# Reading a minibinder's interface with a pilus assembly protein

The target is a pilus assembly protein from Oceanospirillaceae, possibly a single domain of it.

Target sequence: MLARDYQEKRNFIRMQMDVPATITLTHNDQVIQARCLDLSGNGMLLSSPEPIQEESIFHIVISSTRPNLPPLEAEVKCTRCIEKDGQYEIGVLIEDIN

Starting minibinder: SIRRMIRAYREAVKVAREQGADPYHIGFIIVTLDYIAKLLEKKAEKGDPEAEKYADEQARILERFENGEISADELVREIKNVLNRI

Folding the sequences together gives this model.
């Protein structure tokens, strides 16, 4: 049994939140000011004022308001985009952490 | 070992929640836990001895946080330090 198989059976810790998240689209460098609503070891749920194409790869930054703390920077893939209450609910899979 | 590090990360999340830590700190710990574990497991599969070294380093840092010896700010900085070296 490969060590990777044990990894994929782990339960992910999950947390609800409501923090600013800055999105940068890779294809045109467009910046979107979104919010992260839910976070786990493998994914995030975002609320965005603009739609994002499913399967697109983009950059997210979540910054602390405290000085001298590193931002949380991730490359993610959009797995779904659903319009909800004038916003777009975006599910993402985390590909890389910087 | 890597299993010890993962257990220590999960305990650190629990401790941080009980202390009322900022959502940024808890989110940083959660996201980096699985990512660092994946990186170190890949190194271990290749027989790289640094996998065990980094896992031990992280476990010691997490123990210091659990014991109240360092703050959540310092924990985040030290987690980032390890990630940057992997």
């Amino acid at each position: 049994m490969l060590a990777r198989d044990y990894q994929e059976k782990r339960n992910f810790i999950r947390m609800q939140m409501d923090v600013p998240a800055t999105i940068t689209l890779t294809h045109n460098d467009q910046v979107i000011q979104a919010r992260c609503l839910d976070l786990s070891g493998n994914g995030m749920l975002l609320s965005s004022p603009e739609p994002i194409q499913e399967e697109s790869i983009f950059h997210i930054v979540i910054s602390s308001t405290r000085p001298n703390l590193p931002p949380l920077e991730a490359e993610v893939k959009c797995t779904r985009c659903i319009e909800k209450d004038g916003q777009y609910e975006i599910g993402v899979l985390i590909e890389d952490i910087n | 070992s890597i299993r010890r590090m993962i257990r220590a990360y999960r305990e650190a999340v629990k401790v941080a929640r009980e202390q009322g830590a900022d959502p940024y700190h808890i989110g940083f710990i959660i996201v980096t836990l699985d990512y660092i574990a994946k990186l170190l497991e890949k190194k271990a599969e290749k027989g790289d001895p640094e996998a065990e070294k980094y896992a031990d380093e992280q476990a010691r840092i997490l123990e210091r946080f659990e014991n109240g010896e360092i703050s959540a700010d310092e924990l985040v900085r030290e987690i980032k330090n390890v990630l940057n070296r992997i």

Every structure and binding outcome here is a computed prediction, with no experiment behind it.

## Trial 1

Do p.Arg10Lys and p.Lys80Leu enhance predicted affinity over the starting design? No, it is greatly diminished. Originally, binder Arg10 in helix 1 lies against target Ile13, while Lys80 in helix 4 rests on target Pro70. They also hydrogen-bond to the target backbone at Asn11 and Asn98, respectively. The variant has no reliable modelled pose, so neither mutation can be singled out.

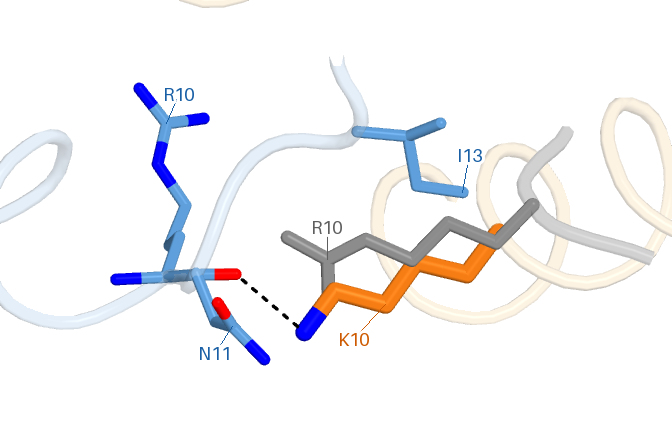
Binder p.Arg10Lys near target Arg10, Asn11 and Ile13, with the old side chain gray, the new one orange and target residues blue. Dashes in these pictures mark polar contacts in a single prediction; some don't hold up in repeat predictions, and the text doesn't count them.

## Trial 2

How does predicted binding respond to p.Val31Ser and p.Asp34His? It is essentially unchanged. In helix 2, valine fits against the target's hydrophobic Leu39, Leu72, Ile94 and Ile97, which serine only grazes. Histidine replaces aspartate's salt bridge to target Arg10 with a hydrogen bond and packing. A gain at one position may mask a loss at the other.

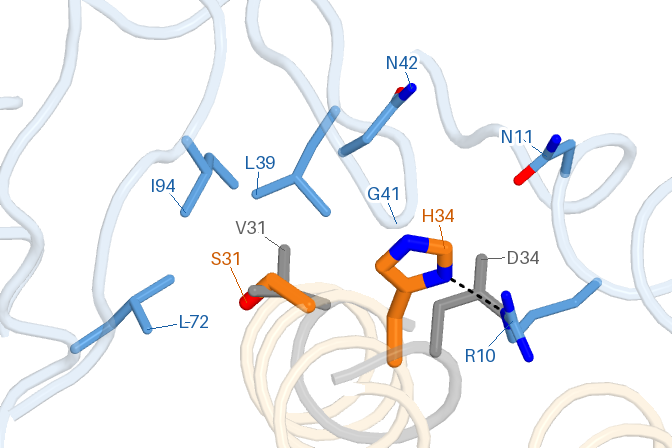
Binder p.Val31Ser and p.Asp34His with target Arg10, Leu39, Leu72 and Ile94.

## Trial 3

Weaker or stronger: the modelled interaction with p.Arg3Phe and p.Arg17Trp? Neither. Both helix 1 arginines only skim the target. Phenylalanine settles against target Met1 and Tyr6, and tryptophan against Met15, but this extra aromatic contact appears to add little. The starting design remains the running best.

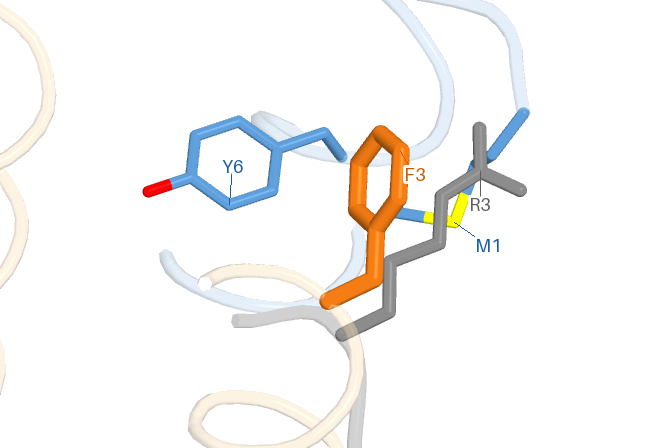
Binder p.Arg3Phe beside target Met1 and Tyr6.

## Trial 4

Do p.Asp34Asn and p.Glu63Asp impair predicted binding? No, they improve it, and both enter the running best. Binder Asn34 gives up the salt bridge to target Arg10 but hydrogen-bonds to both that residue and the Gly41 backbone. Binder Ala37 also comes to rest on target Arg10.

Unlike a carboxylate, an amide can donate as well as accept hydrogen bonds, which may suit this site. Position 63, in helix 3, makes no lasting target contact either way, so Asn34 is the likelier contributor.

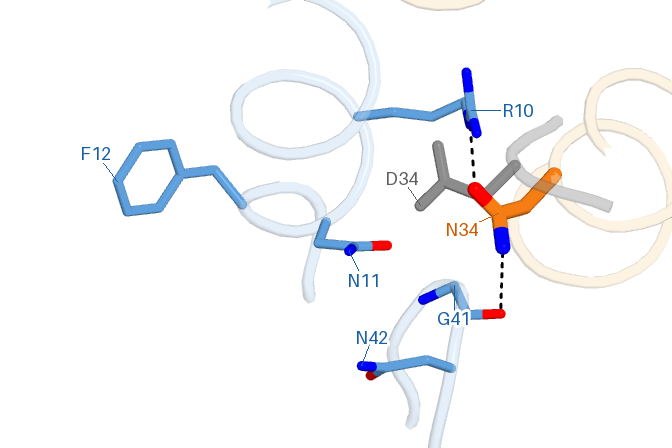
Binder p.Asp34Asn among target Arg10, Phe12 and Gly41.

## Trial 5

Which word fits predicted binding with p.Val31Met and p.Glu41Ile, stronger or weaker? Weaker. Methionine keeps valine's hydrophobic partners and reaches target Met44 too. Further along helix 2, isoleucine touches target Ala3 but cannot reproduce glutamate's salt bridge to target Arg10. The lost charge pair could be the cost, as could fitting a longer side chain at 31.

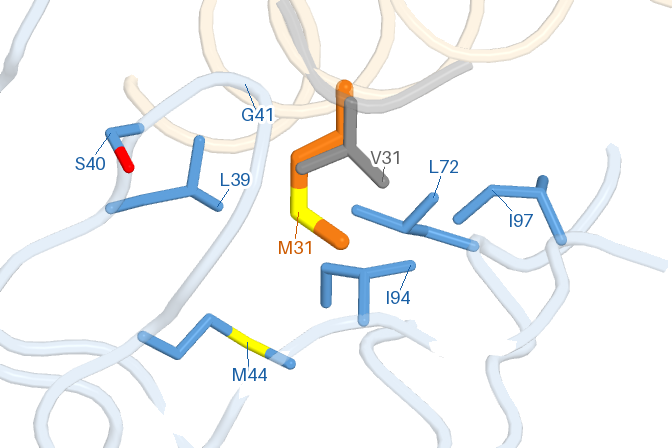
Binder p.Val31Met with target Leu39, Met44, Leu72, Ile94 and Ile97.

## Trial 6

Are p.Tyr24His and p.Lys80Trp enhancing, neutral or detrimental for predicted affinity? Strongly detrimental. Histidine, in helix 2, preserves tyrosine's hydrogen bond to the target's Pro70 backbone but exchanges contact with Leu69 for Ile62. Tryptophan still leans on target Pro70, without lysine's bond to the Asn98 backbone, and binder Phe28 leaves target Leu72. As in trial 1, replacing Lys80 accompanies a steep drop, suggesting that its amine matters.

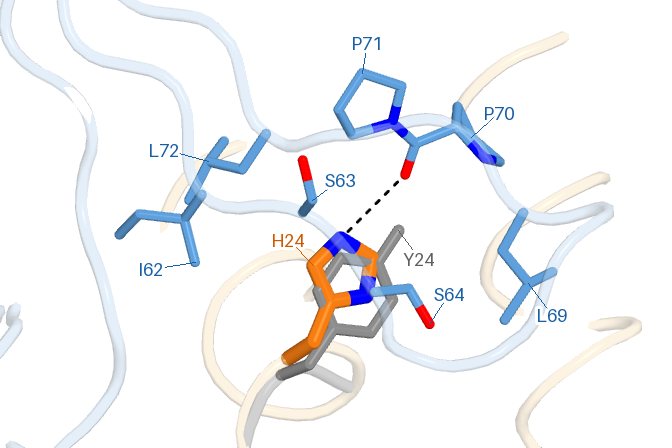
Binder p.Tyr24His by target Ile62, Ser63, Ser64, Leu69 and Pro70.

## Trial 7

Does the variant with p.Tyr35Leu and p.Leu83Phe show higher predicted affinity than the running best? No, far lower. Leucine retains Tyr35's contact with target Asp96 and Ile97, but has no hydroxyl to hydrogen-bond with the aspartate. In helix 4, Phe83 meets target Ile97 as Leu83 did. Binder Ile6 and Tyr9 also leave target Arg10, and Ile30 leaves Leu39, so the disturbance seems to spread.

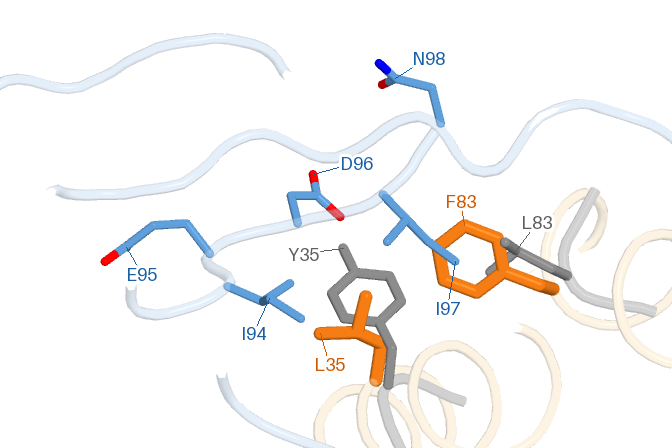
Binder p.Tyr35Leu and p.Leu83Phe around target Asp96 and Ile97.

## Trial 8

What is the predicted binding outcome of p.Tyr35Ile and p.Glu41Gly? Severely impaired binding. Isoleucine holds on to target Ile97 but loses Asp96 altogether. Glycine removes the salt bridge to target Arg10 and tends to loosen helices. The same distant contacts disappear as in trial 7, pointing to the shared loss of Tyr35.

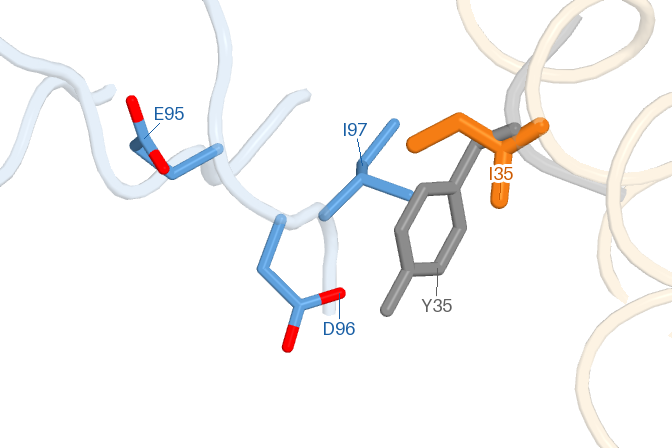
Binder p.Tyr35Ile near target Asp96 and Ile97.

## Trial 9

Is binding expected to be weaker or stronger with p.Val13Ile and p.Leu83Lys? Weaker. Although larger than valine, the new helix 1 isoleucine makes only glancing contact with target Ile13. Lys83 swaps leucine's packing against target Ile97 for a bond to its backbone and contact with Asn98. The polar gain may not repay the lost hydrophobic fit.

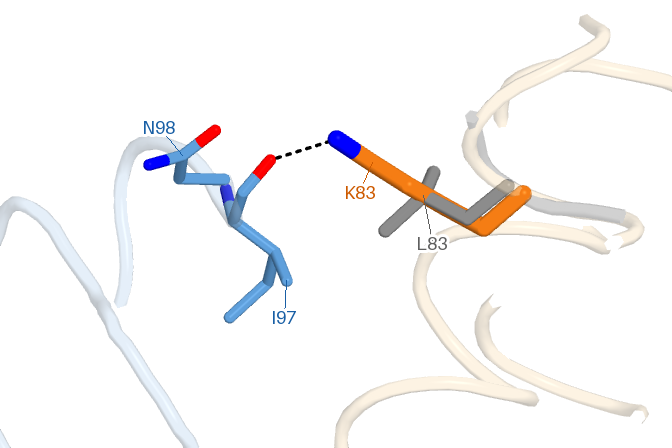
Binder p.Leu83Lys beside target Ile97 and Asn98.

## Trial 10

Is predicted binding impaired by p.Ile26Arg and p.Gly27Ala? No, it stays about level. In helix 2, arginine maintains isoleucine's contact with target Met15, adds Met17 and hydrogen-bonds to the Gln16 backbone. Alanine meets target Met17, which glycine only brushed. Binder Arg17, meanwhile, loses its bond to the target's Arg14 backbone, perhaps offsetting these gains. Neither mutation is kept.

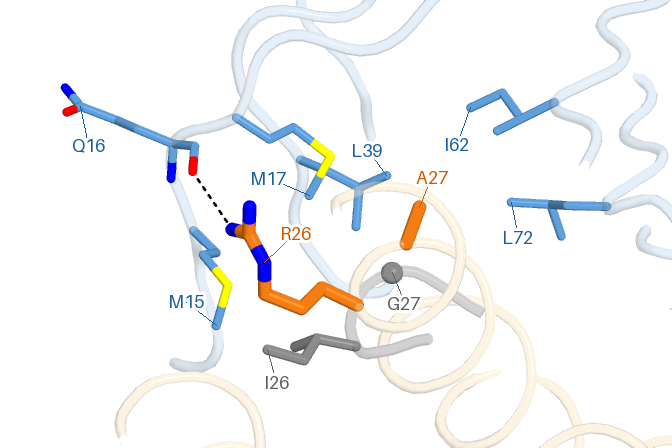
Binder p.Gly27Ala and p.Ile26Arg with target Met15, Gln16 and Met17.

## Trial 11

Stronger or weaker: which describes computed binding after p.Asn34Asp and p.Arg85Lys? Weaker. The restored aspartate touches target Phe12 and Gly41 but lacks asparagine's hydrogen bonds to Arg10 and the Gly41 backbone. Binder Ala37 loses target Arg10 as well. Position 85, in helix 4, has no persistent target contact with either residue, which strengthens the case for Asn34.

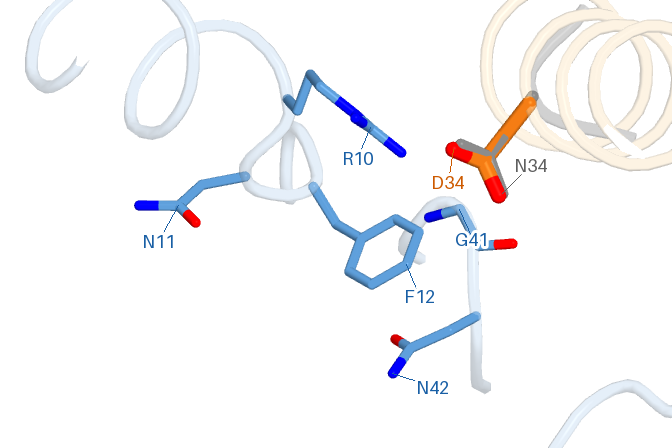
Binder p.Asn34Asp among target Arg10, Phe12 and Gly41.

## Trial 12

How should the effect of p.Thr32Val and p.Ala37Ser on predicted affinity be classed? As neutral. In helix 2, valine sits more firmly against target Ile97 than threonine does, and serine adds a hydrogen bond to alanine's contact with target Arg10. Binder Ile6 slips off that arginine. The chemistry looks compatible but brings no net benefit, and the running best stands.

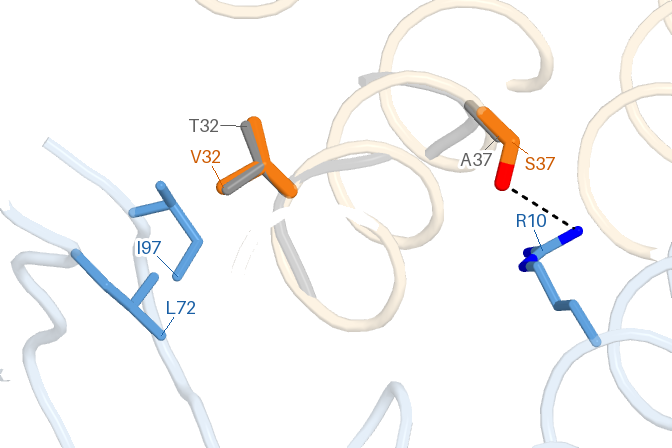
Binder p.Ala37Ser and p.Thr32Val with target Arg10, Leu72 and Ile97.

## Trial 13

Do p.Phe28Ile and p.Val31Pro raise modelled affinity above the running best? No, it falls sharply. The Phe28 ring spans target Pro70 and Leu72, whereas isoleucine scarcely reaches Leu72. Pro31 keeps target Leu39 and Leu72 but loses Ile94 and Ile97. Since serine at 31 was tolerated in trial 2, proline's disruption of helix 2 or the missing ring is a likelier cause than thinner packing at 31 alone.

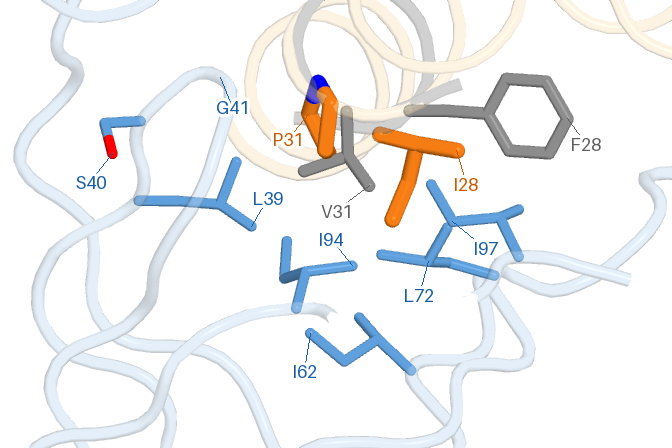
Binder p.Val31Pro and p.Phe28Ile facing target Leu39, Leu72, Ile94 and Ile97.

## Trial 14

What happens to predicted binding with p.Phe28Tyr and p.Ile30Tyr? It is impaired. Tyr28 keeps phenylalanine's partners and adds target Pro71. Tyr30 gives up isoleucine's contact with target Leu39 while hydrogen-bonding to the backbone of target Arg10 and Ile13. Binder Tyr9 and Val13 both lose target Ile13, so the bulky ring at 30 may be crowding helix 1 aside.

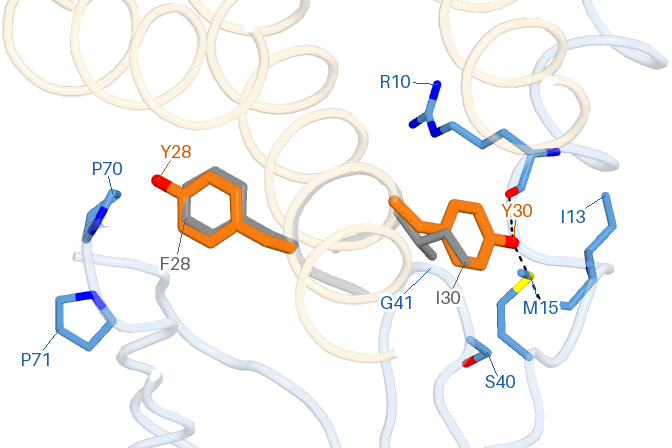
Binder p.Ile30Tyr and p.Phe28Tyr with target Arg10, Ile13, Pro70 and Pro71.

## Trial 15

Weaker or stronger: the predicted interaction with p.Ile26Asn and p.Tyr35Pro? Much weaker. Asparagine still contacts target Met15, as isoleucine did. Proline retains target Ile97 but loses Asp96, and it probably strains helix 2. Leucine, isoleucine and proline at 35 all forfeit the hydrogen bond to target Asp96, a plausible common cause of their large drops.

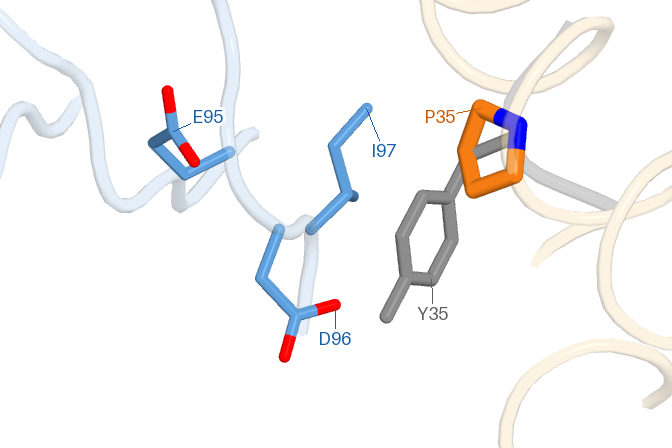
Binder p.Tyr35Pro near target Asp96 and Ile97.

## Trial 16

Do p.Val76Tyr and p.Arg77Met harm predicted binding? Yes. In helix 4, tyrosine keeps valine's contact with target Pro70 and adds backbone hydrogen bonds at Pro70 and Pro71. Methionine stays against target Leu69 but lacks arginine's bond to the Asn68 backbone. Binder Tyr24 shifts from target Ser63 and Leu69 toward Met17 and Val19, suggesting a poorer fit along this loop.

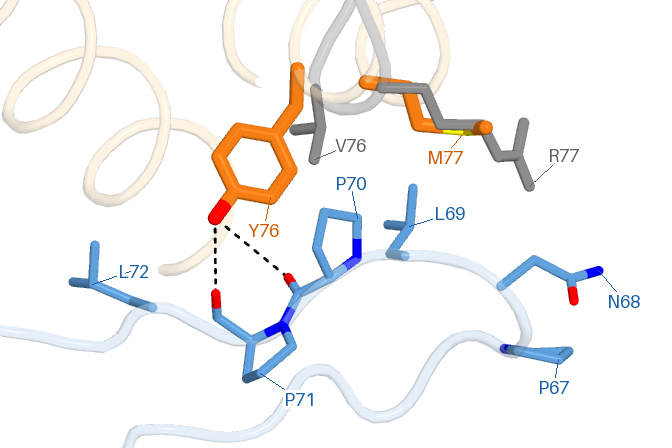
Binder p.Arg77Met and p.Val76Tyr along target Asn68, Leu69, Pro70 and Pro71.

## Trial 17

Is stronger or weaker the word for predicted binding with p.Pro23Ala and p.Phe28Tyr? Stronger, and both join the running best. Early in helix 2, proline rests on target Val19, while alanine only brushes Met15, Met17 and Val19. Tyr28 covers target Pro70 and Leu72 just as phenylalanine did. The contacts do not explain the gain, and neither mutation is tested alone. Tyr28's presence here does make Tyr30 the likelier liability in trial 14.

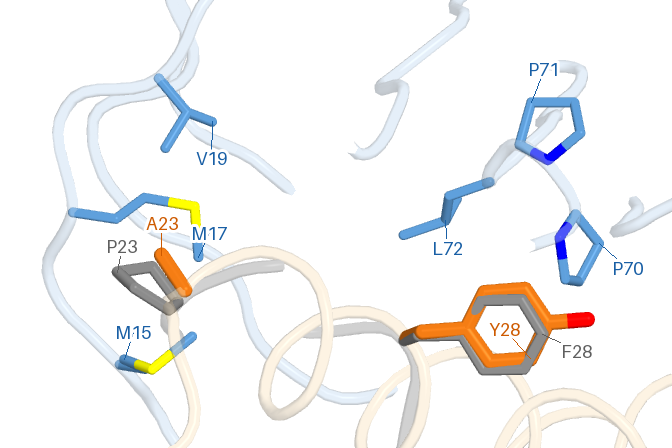
Binder p.Phe28Tyr and p.Pro23Ala with target Met15, Met17, Val19, Pro70 and Leu72.

## Trial 18

Are p.Arg17Ile and p.Ala23Val expected to enhance affinity, leave it alone or reduce it? Reduce it. Isoleucine loses arginine's hydrogen bond to the target's Arg14 backbone and finds no stable replacement, while binder Arg10 leaves target Ile13. Valine presses closer to target Met15 and Met17 than alanine does, but is less suited to helices. The Arg14 bond also vanished in the neutral trial 10, so its loss may not be the whole explanation.

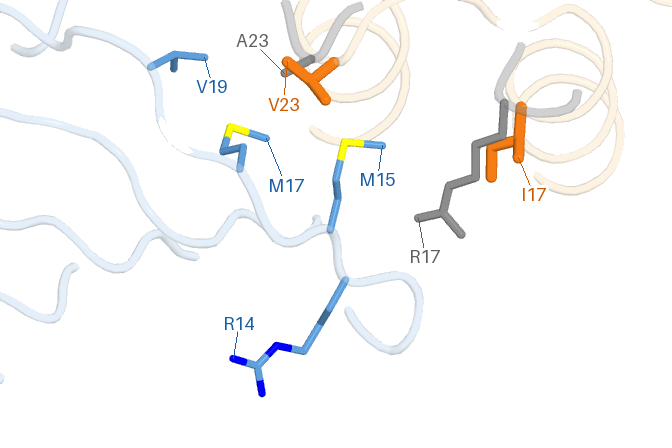
Binder p.Ala23Val and p.Arg17Ile beside target Arg14, Met15 and Met17.

## What this target wants

The overall best design comes from trial 17 and carries p.Pro23Ala, p.Phe28Tyr, p.Asp34Asn and p.Glu63Asp. Its modelled interface is confident, and its predicted binding is far better than the starting design's.

Final sequence: SIRRMIRAYREAVKVAREQGADAYHIGYIIVTLNYIAKLLEKKAEKGDPEAEKYADEQARILDRFENGEISADELVREIKNVLNRI

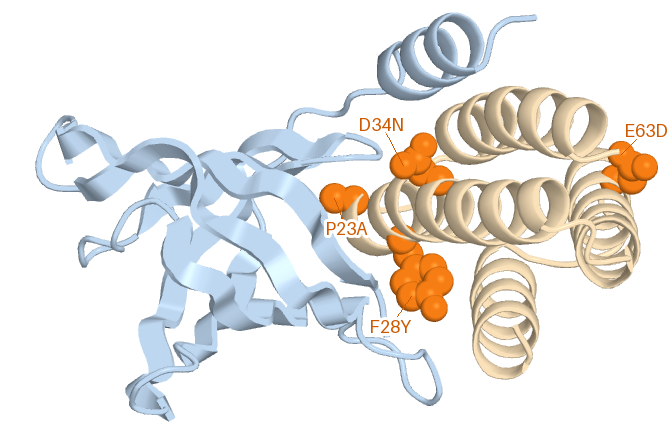
The final complex, with the target pale blue, the binder pale orange and side chains that differ from the start as orange spheres.

Mutations came in pairs, so preferences at single positions are inferences. The predictions favor an interface centred on binder helix 2. They most consistently support Tyr35, hydrogen-bonded to target Asp96, and Asn34, whose amide links target Arg10 and the Gly41 backbone. Glu41 supplies a negative charge for that arginine.

Elsewhere on this helix, they favor a small alanine at 23, tyrosine at 24 against the target's Ser63 to Pro70 stretch, and an aromatic ring at 28 over target Pro70 and Leu72. Compact Ile30 and Val31 suit the hydrophobic surface around target Leu39, though serine at 31 is tolerated alongside His34.

On the flanks, the predictions favor long basic side chains that reach target backbone: Arg10 in helix 1, and Arg77 and Lys80 in helix 4. Val13 and Leu83 offer modest hydrophobic partners for target Ile13 and Ile97, respectively.

They discourage proline in the middle of helix 2, extra bulk at 30, 31 or 76, and nonpolar replacements for Tyr35, Glu41 or Lys80. Added contacts alone are a poor guide here, especially when they displace existing ones.